# Study questions: a minibinder for a Fis family transcriptional regulator

The target is a Fis family transcriptional regulator from *Paraburkholderia caballeronis*; the chain used may be one domain of it.

Target sequence: MSRKTRERRPGPARPPRTQGKSLLLPMAQSLAMQVSIDNHLTLEVLRRGAAESFHLASLRQATYFAMLLNAAGYGDARPGLFRETDDAITRCHASSEQTGIWRIDDDAFDLLCEVLTLHDRQLATVPMYGLMDATRKLQKAAQK

Starting binder, 77 residues: MKTKEEKLEEFADNQFKLIIEMVKVMMENDDEDEESEEEEEKAEEKIRKEIIKILKALEGKHGSELMAKVSELTGEK

Computed backbone of the complex, before any changes:
């Protein structure tokens, strides 16, 4: 019987080793590319009217992620971008609920393209601790 | 014949790759610990459930209210 394996305790013995260097690096480039592709595909599905309500909610979530990261210093969004985008999502949400067809218009598409382009750059450069902090803030804001 | 809830869970699984990778990075020094692998799976499941909660909350909220809360967290006026 190996005492080495059984005496190891996950968590308490590992937290100091998981913190510094990996959290200071951005996510792997292949993962950032996959996230980007998923976001842009979600946008295209909405443009075509082939979406569900959670596709639009996902892009609202991405918009808020980008806003929080931009406020933390990752990005240089023009004034009003996030507010204009969220207003456009709100309009499209209301329209889609009425029609039953989940779709965005050309104005919302252009704004979301701006946001996702910014977000792609954020994902390529933001350290993992910055992503974790933004996630926590968004979770807190959404709980109510 | 998939329900909306099943579609939401599939969509959330695809979206959680970022969060799952973040958990794996945090657990990097535990690769040799088999118990850590079980804890990683539990943490991933918890994160997936939290993201699903966020998506459901976003479906049910008016954008201006949530935008105001997010703006407060950023310190913007």
């Amino acid at each position: 019987m190996s005492r080495k394996t059984r005496e190891r305790r996950p968590g308490p013995a590992r937290p100091p080793r998981t913190q510094g260097k990996s959290l200071l690096l951005p996510m792997a480039q292949s993962l950032a590319m996959q996230v980007s592709i998923d976001n842009h595909l979600t946008l295209e599905v909405l443009r075509r009217g082939a979406a569900e309500s959670f596709h639009l909610a996902s892009l609202r979530q991405a918009t808020y992620f980008a806003m929080l990261l931009n406020a933390a210093g990752y990005g240089d969004a023009r004034p009003g971008l996030f507010r204009e985008t969220d207003d456009a999502i709100t309009r499209c949400h209301a329209s889609s609920e009425q029609t039953g067809i989940w779709r965005i218009d050309d104005d919302a598409f252009d704004l979301l393209c701006e946001v996702l382009t910014l977000h792609d750059r954020q994902l390529a450069t933001v350290p993992m601790y910055g992503l974790m902090d933004a996630t926590r803030k968004l979770q807190k804001a959404a709980q109510k | 014949m998939k329900t909306k809830e099943e579609k939401l869970e599939e969509f959330a699984d695809n979206q959680f790759k970022l969060i799952i990778e973040m958990v794996k990075v945090m657990m990097e020094n535990d690769d040799e610990d088999e118990e850590s692998e079980e804890e990683e799976e539990k943490a991933e499941e918890k994160i997936r459930k939290e993201i699903i909660k966020i998506l459901k909350a976003l479906e049910g909220k008016h954008g201006s209210e949530l935008m105001a809360k997010v703006s407060e967290l950023t310190g913007e006026k």

The site is mostly helical. It mixes nonpolar and aromatic residues (the target's F54, Y64, F65, M67, L68, M128, L131, M132) with charged and polar ones (E52, S53, R60, Q61, R83, D86, K137, K140). The binder is a bundle of three helices. In the starting model, helix 1 runs from the target's S53 and F54 towards M128 and M132, helix 2 lies along A57 to Y64, and helix 3 covers Y64, M67 and L68.

Every structure and outcome here is computed, and no one has measured binding. Each variant is compared with the template, the best design so far.

## E35V/G63A/M67F

The variant changes E35 in the loop between helices 1 and 2, G63 at the start of helix 3, and M67 further along the same helix. How does it compare with the starting design?

Prediction: The calculation favors the variant, and it becomes the template. M67 already packs on the target's Y64, M67, F82, R83 and D86; F67 keeps all five, and its backbone gains an H-bond to Y64. G63 only grazes the target, while A63 packs on R60 and makes a backbone H-bond to Y64. Position 35 touches nothing before or after. An aromatic ring probably suits this partly aromatic pocket, but the three mutations are not separated.

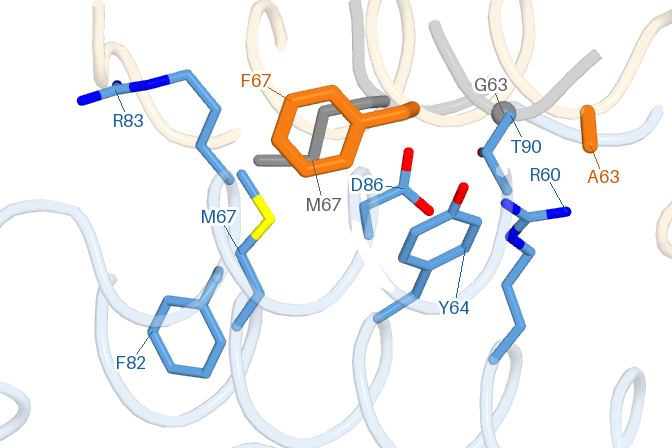
Close-up of M67F and G63A with the target's R60, Y64, M67, F82, R83 and D86; the old side chains are gray, the new ones orange and the target's residues blue. Here and below, any dashes link polar atoms that lie close in one sampled model; the text counts only contacts that most of the models share.

## K4R/L8A/E28D/L55A

Two mutations, K4R and L8A, fall near the start of helix 1, E28D is in the loop, and L55A is in helix 2. What happens to computed binding?

Prediction: It goes down, and the template stays. In the template, K4 H-bonds to the target's S53 and packs on F54, L8 packs on F54, and L55 packs on A57 and S58; E28 has no steady contact. The model settles on no trustworthy placement for the variant, so its new contacts cannot be read. Trimming two leucines to alanine removes nonpolar surface, a likely but unproven part of the loss.

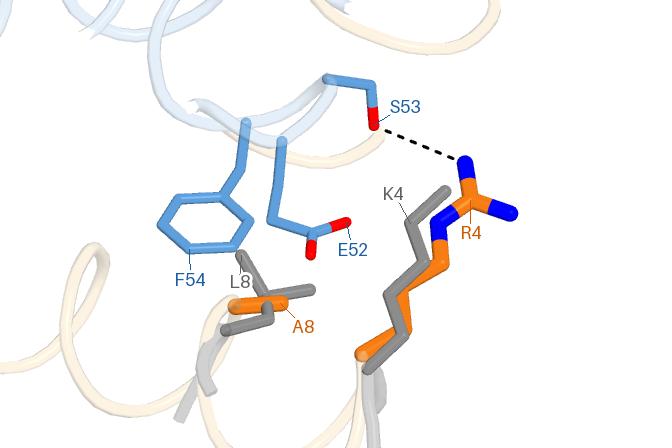
Close-up of K4R and L8A with the target's E52, S53 and F54.

## A57I

A57 sits in helix 2 and has no steady contact with the target. What does a larger, nonpolar isoleucine do there?

Prediction: Computed binding goes up, and A57I joins the template. I57 now packs on the target's A142. Nearby, the binder's I54 adds packing on L138 and L55 adds packing on Q61, while K7 loses its packing on E52. The added nonpolar bulk plausibly fills space beside A142, and as the only mutation here it can take the credit.

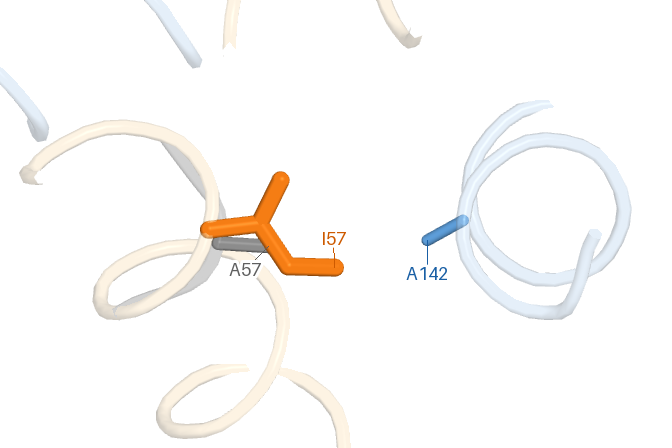
Close-up of A57I with the target's A142.

## F11R/E38Q/V70M

F11R is in the middle of helix 1, E38Q near the start of helix 2, and V70M in the middle of helix 3. Does the combination help?

Prediction: The calculation strongly disfavors it, and the template is unchanged. F11 packs on the target's F54, H55 and S58. R11 instead H-bonds to T42 and S58 and packs on T42 and F54, giving up H55. M70 keeps V70's packing on Y64, M67 and L68 and adds L138; position 38 touches nothing. Swapping an aromatic ring for a charge may be costly here, but the contacts alone don't account for so large a drop.

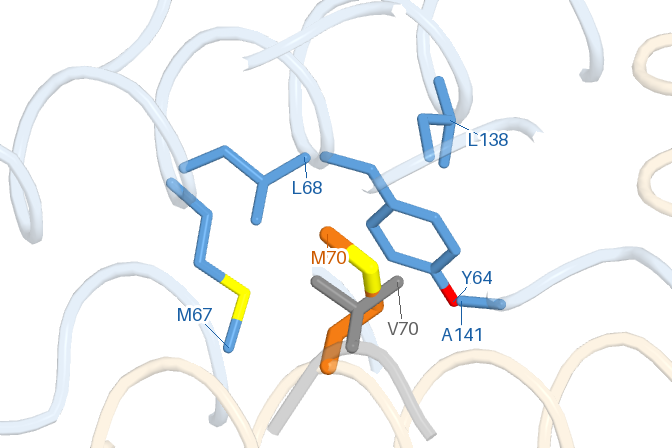
Close-up of V70M with the target's Y64, M67, L68, L138 and A141.

## N29E/D30E/D31L/L73I

Three neighboring loop residues change in N29E, D30E and D31L, along with L73I in helix 3. Which way does computed binding move?

Prediction: It hardly moves, and the variant is not carried forward. N29 packs on the target's Q19, and E29 does so too while reaching L23. D30 and E30 both lack steady contacts, and D31's faint touch on R17 disappears with L31. I73 keeps L73's packing on L68 and K137. With so little changed at the interface, a flat result is unsurprising.

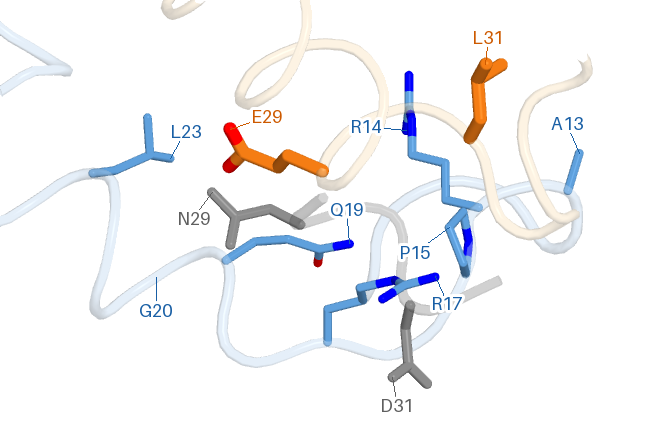
Close-up of N29E and D31L with the target's residues around R17, Q19 and L23.

## A63L

A63 opens helix 3 and packs on the target's R60. Is a larger nonpolar side chain better?

Prediction: No, this variant is heavily disfavored, and A63 stays. L63 has no steady contact with the target, so the packing on R60 is gone. The effect spreads to helix 2, where the binder's I54 loses Q61 and L138 and L55 loses Q61; K7's renewed packing on E52 does not make up for it. The likeliest reading is that leucine is too big for this spot.

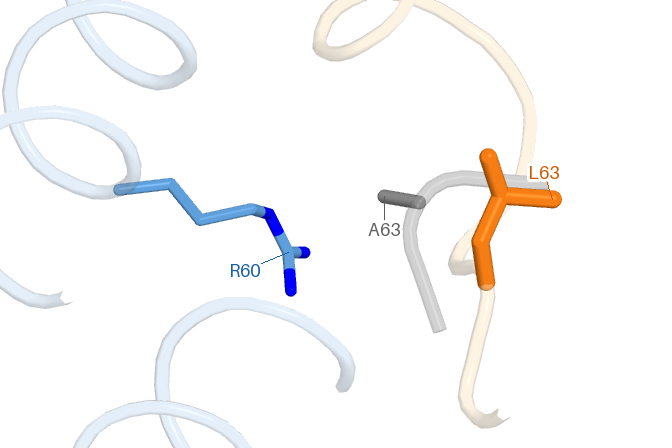
Close-up of A63L with the target's R60.

## E28P/E34H/I57N/E76D

E28P and E34H alter the loop, I57N changes helix 2, and E76D lies near the end of helix 3. How does the set fare?

Prediction: Computed binding goes down sharply, so the template stands. I57 packs on the target's A142, whereas N57's side chain H-bonds to that residue's backbone. E76 loses its packing on M67 when shortened to D76. The loop mutations shift only a faint touch, from S22 to Q19. I54 and L55 also lose contacts with Q61 and L138. A polar residue at 57 may be a poor trade for a nonpolar one, though four mutations share the blame.

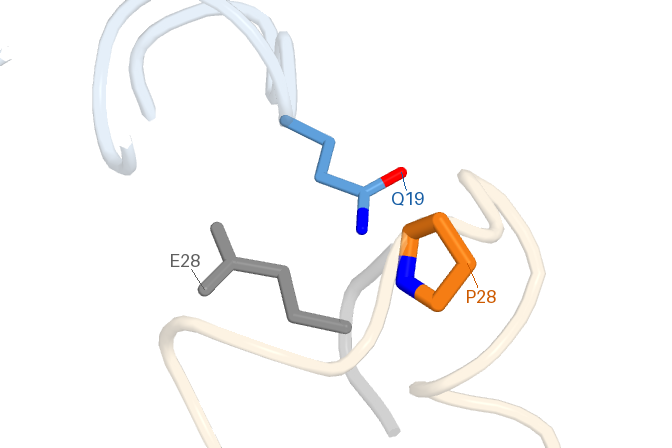
Close-up of E28P with the target's Q19, the old binder laid onto the new pose.

## K7R/L73I

K7R keeps a positive charge in helix 1, and L73I keeps a nonpolar residue in helix 3. Do such conservative mutations matter?

Prediction: They do: the calculation favors the pair, which becomes the template. K7 forms a salt bridge with the target's E52 and packs on F54. R7 keeps both and also packs on E52. I73 retains packing on L68 but loses K137. Arginine's larger charged group may cover the acidic E52 better, although the two mutations are not tested apart.

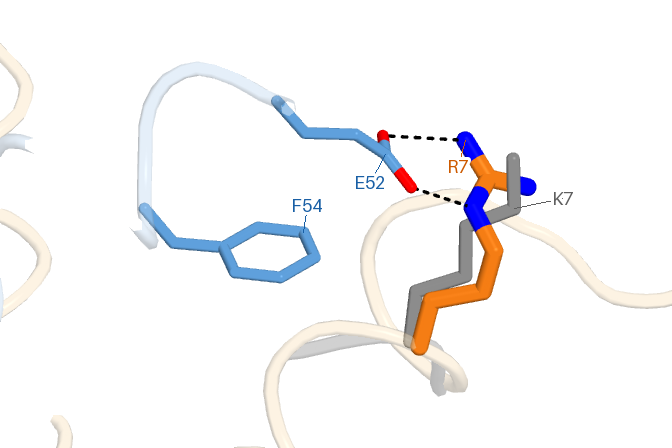
Close-up of K7R with the target's E52 and F54.

## E50A/T74I

E50A removes a charge from helix 2, and T74I makes a helix 3 residue more nonpolar. What is the net effect?

Prediction: There is next to none, and the template is kept. E50 only brushes the target's Q139, while A50 packs on it. T74 packs on M67, L68 and A71; I74 holds M67 and A71 but not L68. Around them, I73 trades L68 for A141, L66 loses L138, and E76 loses M67. Small gains and losses seem to cancel.

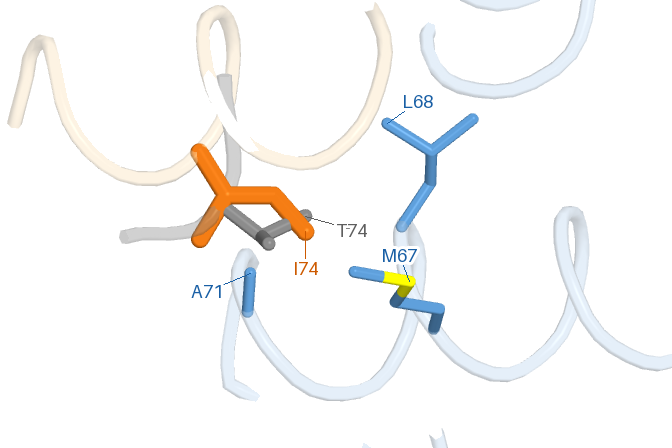
Close-up of T74I with the target's M67, L68 and A71.

## F11I

F11 sits in helix 1 against the target's F54, H55 and S58. Can a smaller, nonaromatic side chain replace it?

Prediction: Not without a cost: the variant is disfavored, and F11 remains. I11 packs only on F54, so H55 and S58 are lost. The binder's K4 also loses its H-bond to S53, and R7 its packing on F54. Isoleucine is nonpolar too, which suggests that the size or aromatic character of phenylalanine counts here.

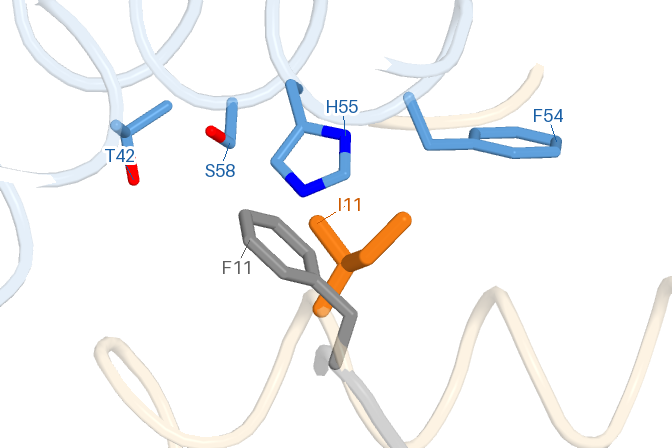
Close-up of F11I with the target's T42, F54, H55 and S58.

## E28R/I51M/L66F/T74I

This variant combines E28R in the loop, I51M in helix 2, and L66F and T74I in helix 3. Does the group improve on the template?

Prediction: Yes, computed binding goes up, and all four mutations enter the template. F66 keeps L66's packing on the target's Y64, L138, A141 and A142, and I74 keeps T74's on M67, L68 and A71. M51 lightly touches Q61, T135, L138 and Q139, where I51 reached only Q61. R28 has no steady contact. Elsewhere, E50 gains an H-bond to Q139 and E72 a salt bridge with K144. More nonpolar surface on helix 3 may help, but no single mutation can be credited.

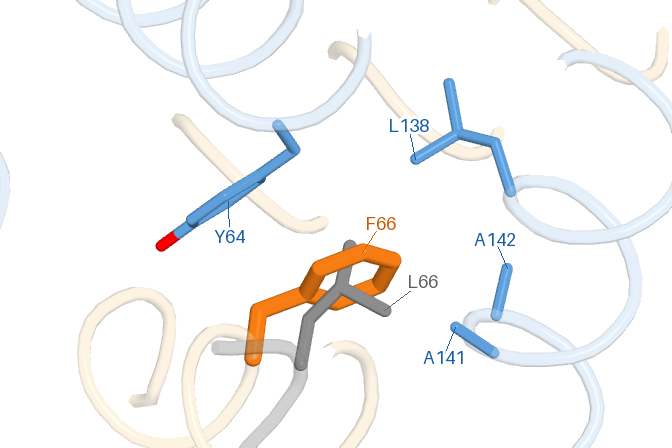
Close-up of L66F with the target's Y64, L138, A141 and A142.

## E50M/I57M/K69M/E76R

Four positions change: 50 and 57 in helix 2, and 69 and 76 in helix 3. Three become methionine, and E76 becomes arginine. What follows?

Prediction: The calculation disfavors the variant, and the template holds. M50 packs on the target's Q139 but loses E50's H-bond to it. M57 packs on A142, and M69 packs on A141 and K144. R76 loses E76's salt bridge with K140, as expected when two positive charges face each other. E72's salt bridge with K144 and E59's H-bond to the backbone of F54 go as well. Lost polar contacts may outweigh the added packing.

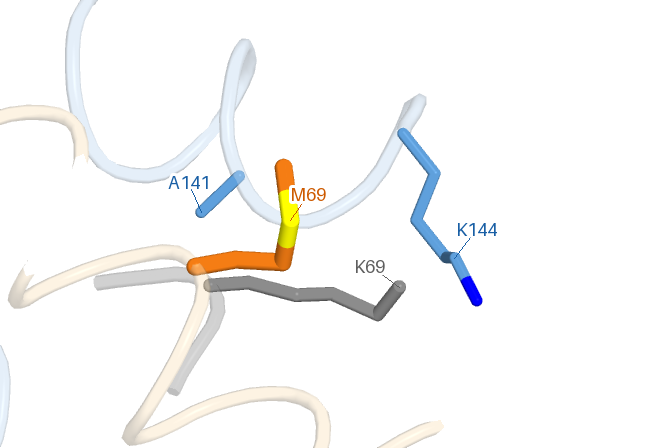
Close-up of K69M with the target's A141 and K144.

## I54S

I54 in helix 2 packs on the target's Q61, L138, Q139 and A142. What does a small polar serine do?

Prediction: Computed binding falls a long way, and I54 is retained. S54 keeps only an H-bond to Q61. Packing is also lost elsewhere: the binder's M22 on T135, V25 on M128, and E72 on K144. One H-bond evidently does not replace the nonpolar contact, and this mutation stands alone, so the loss belongs to it.

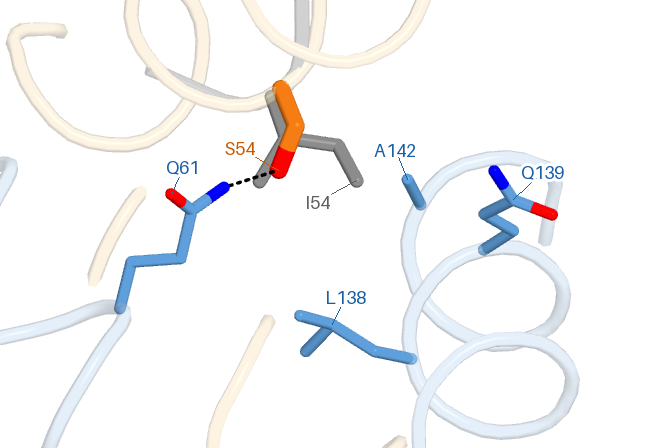
Close-up of I54S with the target's Q61, L138, Q139 and A142.

## D30E/D31L/E50A

Loop mutations D30E and D31L return, this time with E50A in helix 2. Does the template change?

Prediction: It does not, because the variant scarcely differs from it in computed binding. D30's faint touch on the target's R17 disappears, and position 31 has no steady contact either way. A50 only grazes Q139, losing E50's H-bond. Meanwhile the binder's K17 gains an H-bond to Q34 and L18 packs on L131, which may offset that loss.

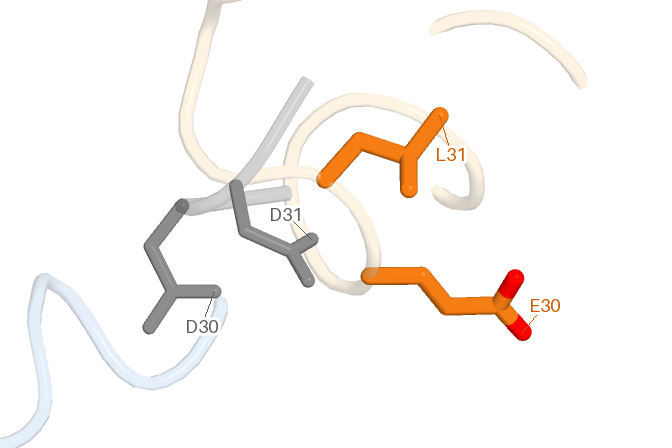
Close-up of D30E and D31L, the old binder laid onto the new pose, with no target residue close enough to be drawn.

## D30E/L58R

D30E is in the loop, and L58R puts a long, charged side chain into helix 2. How does the calculation judge them?

Prediction: It disfavors them strongly, and the template is unchanged. L58 packs on the target's A57, R60, Q61 and Y64. R58 keeps Q61 and Y64 and adds L138, but loses A57 and R60. E50's H-bond to Q139 and I54's packing on L138 also vanish. A positive charge near R60 is a plausible problem. D30E changes only a faint touch on R17, so L58R is the likelier cause.

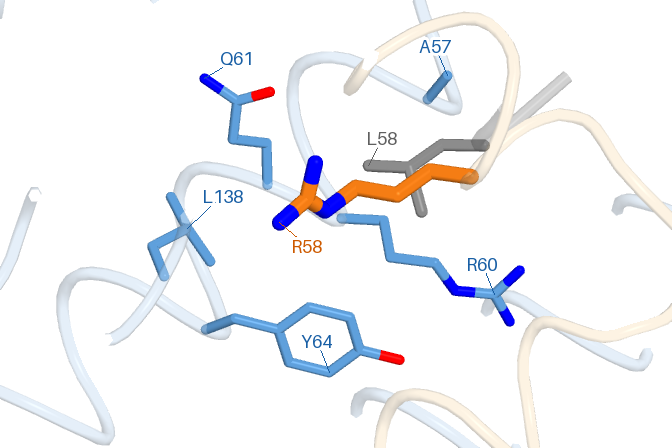
Close-up of L58R with the target's A57, R60, Q61, Y64 and L138.

## Q15N/F16M/M22L/R28K

Three helix 1 residues change in Q15N, F16M and M22L, with R28K in the loop. Is computed binding affected?

Prediction: Barely, and the template stays as it is. N15 packs on the target's D38, where Q15 only brushes several residues. M16 loses F16's packing on Q61. L22 holds M128 and L131 but gives up M132 and T135. Position 28 has no steady contact. The binder's M51 gains F65, while E59 loses its H-bond to the backbone of F54. These mixed changes fit a flat result.

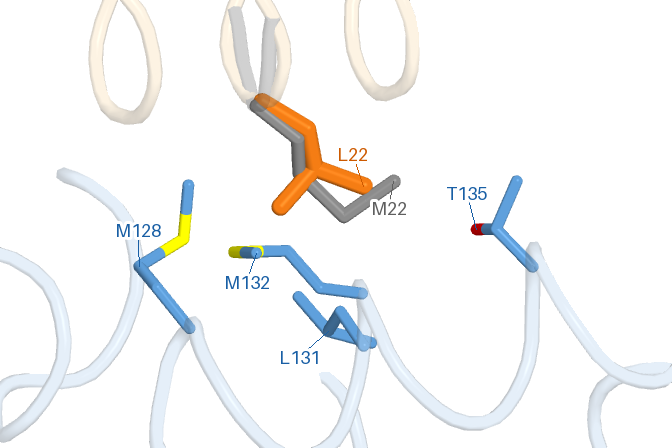
Close-up of M22L with the target's M128, L131, M132 and T135.

## L8W/R28H/F66Y

L8W enlarges a helix 1 residue, R28H alters the loop, and F66Y adds a hydroxyl group in helix 3. Is this better than the template?

Prediction: No, computed binding goes down, and the template is kept. Y66 retains F66's packing on the target's Y64, L138, A141 and A142 and adds H-bonds to the backbones of L138 and A142. W8 still packs on F54, as L8 does, but K4 loses its H-bond to S53 and R7 its packing on F54. The larger tryptophan may crowd those neighbors, though the mutations are not separated.

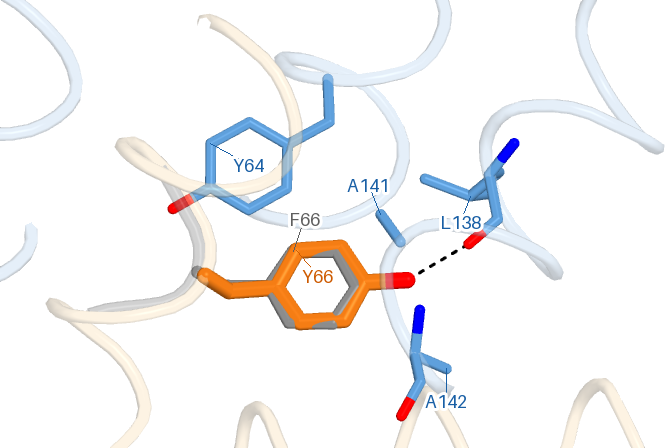
Close-up of F66Y with the target's Y64, L138, A141 and A142.

## The best design overall

The best design is the template set by E28R/I51M/L66F/T74I, which also carries E35V, G63A, M67F, A57I, K7R and L73I. Its computed binding is far better than the starting design's, and its predicted interface is confident.

Final binder sequence: MKTKEERLEEFADNQFKLIIEMVKVMMRNDDEDEVSEEEEEKAEEKIRKEMIKILKILEGKHASEFFAKVSEIIGEK

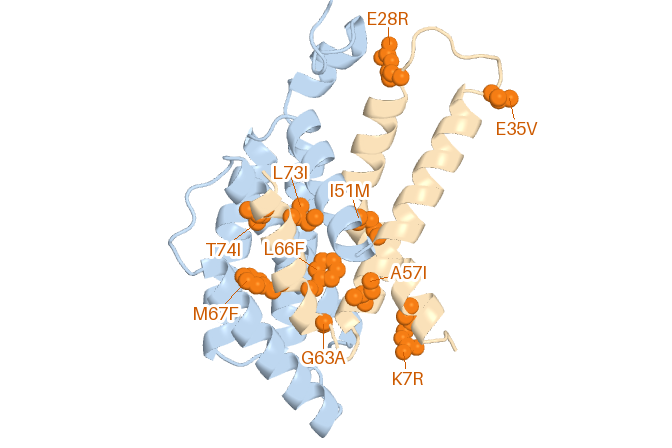
The whole final complex, target pale blue and binder pale orange, with the side chains that differ from the start as orange spheres.

## What this target wants from a binder

The predictions favor a nonpolar core on all three helices, with matched charges around it.

On helix 1, the clearest requirement is phenylalanine at 11, against the target's F54, H55 and S58: isoleucine alone is worse, and arginine appears in a much worse group. Leucine at 8 is the best choice seen, though alanine and tryptophan were tried only in company. A positive charge at 7 suits the target's E52, with arginine probably ahead of lysine.

On helix 2, position 54 needs a nonpolar side chain, and serine there is very costly. Position 58 appears to need one too, next to R60 and Y64. At 57, isoleucine beats alanine; asparagine and methionine both occur in losing groups.

On helix 3, position 63 should stay small, since leucine is strongly disfavored. Phenylalanine at 67 and 66 belongs to favored groups, but its separate contribution is unproven. Isoleucine and leucine look close to interchangeable at 73. Acidic residues at 72 and 76 can pair with the target's K144 and K140, and reversing the charge at 76 goes with a loss.

The loop at 29 to 31 tolerates change with little effect, so it offers little to gain. What to avoid is polar or charged side chains in the nonpolar core, bulk at 63, and like charges facing each other. New contacts alone are no guarantee: several variants gain some and still fare worse.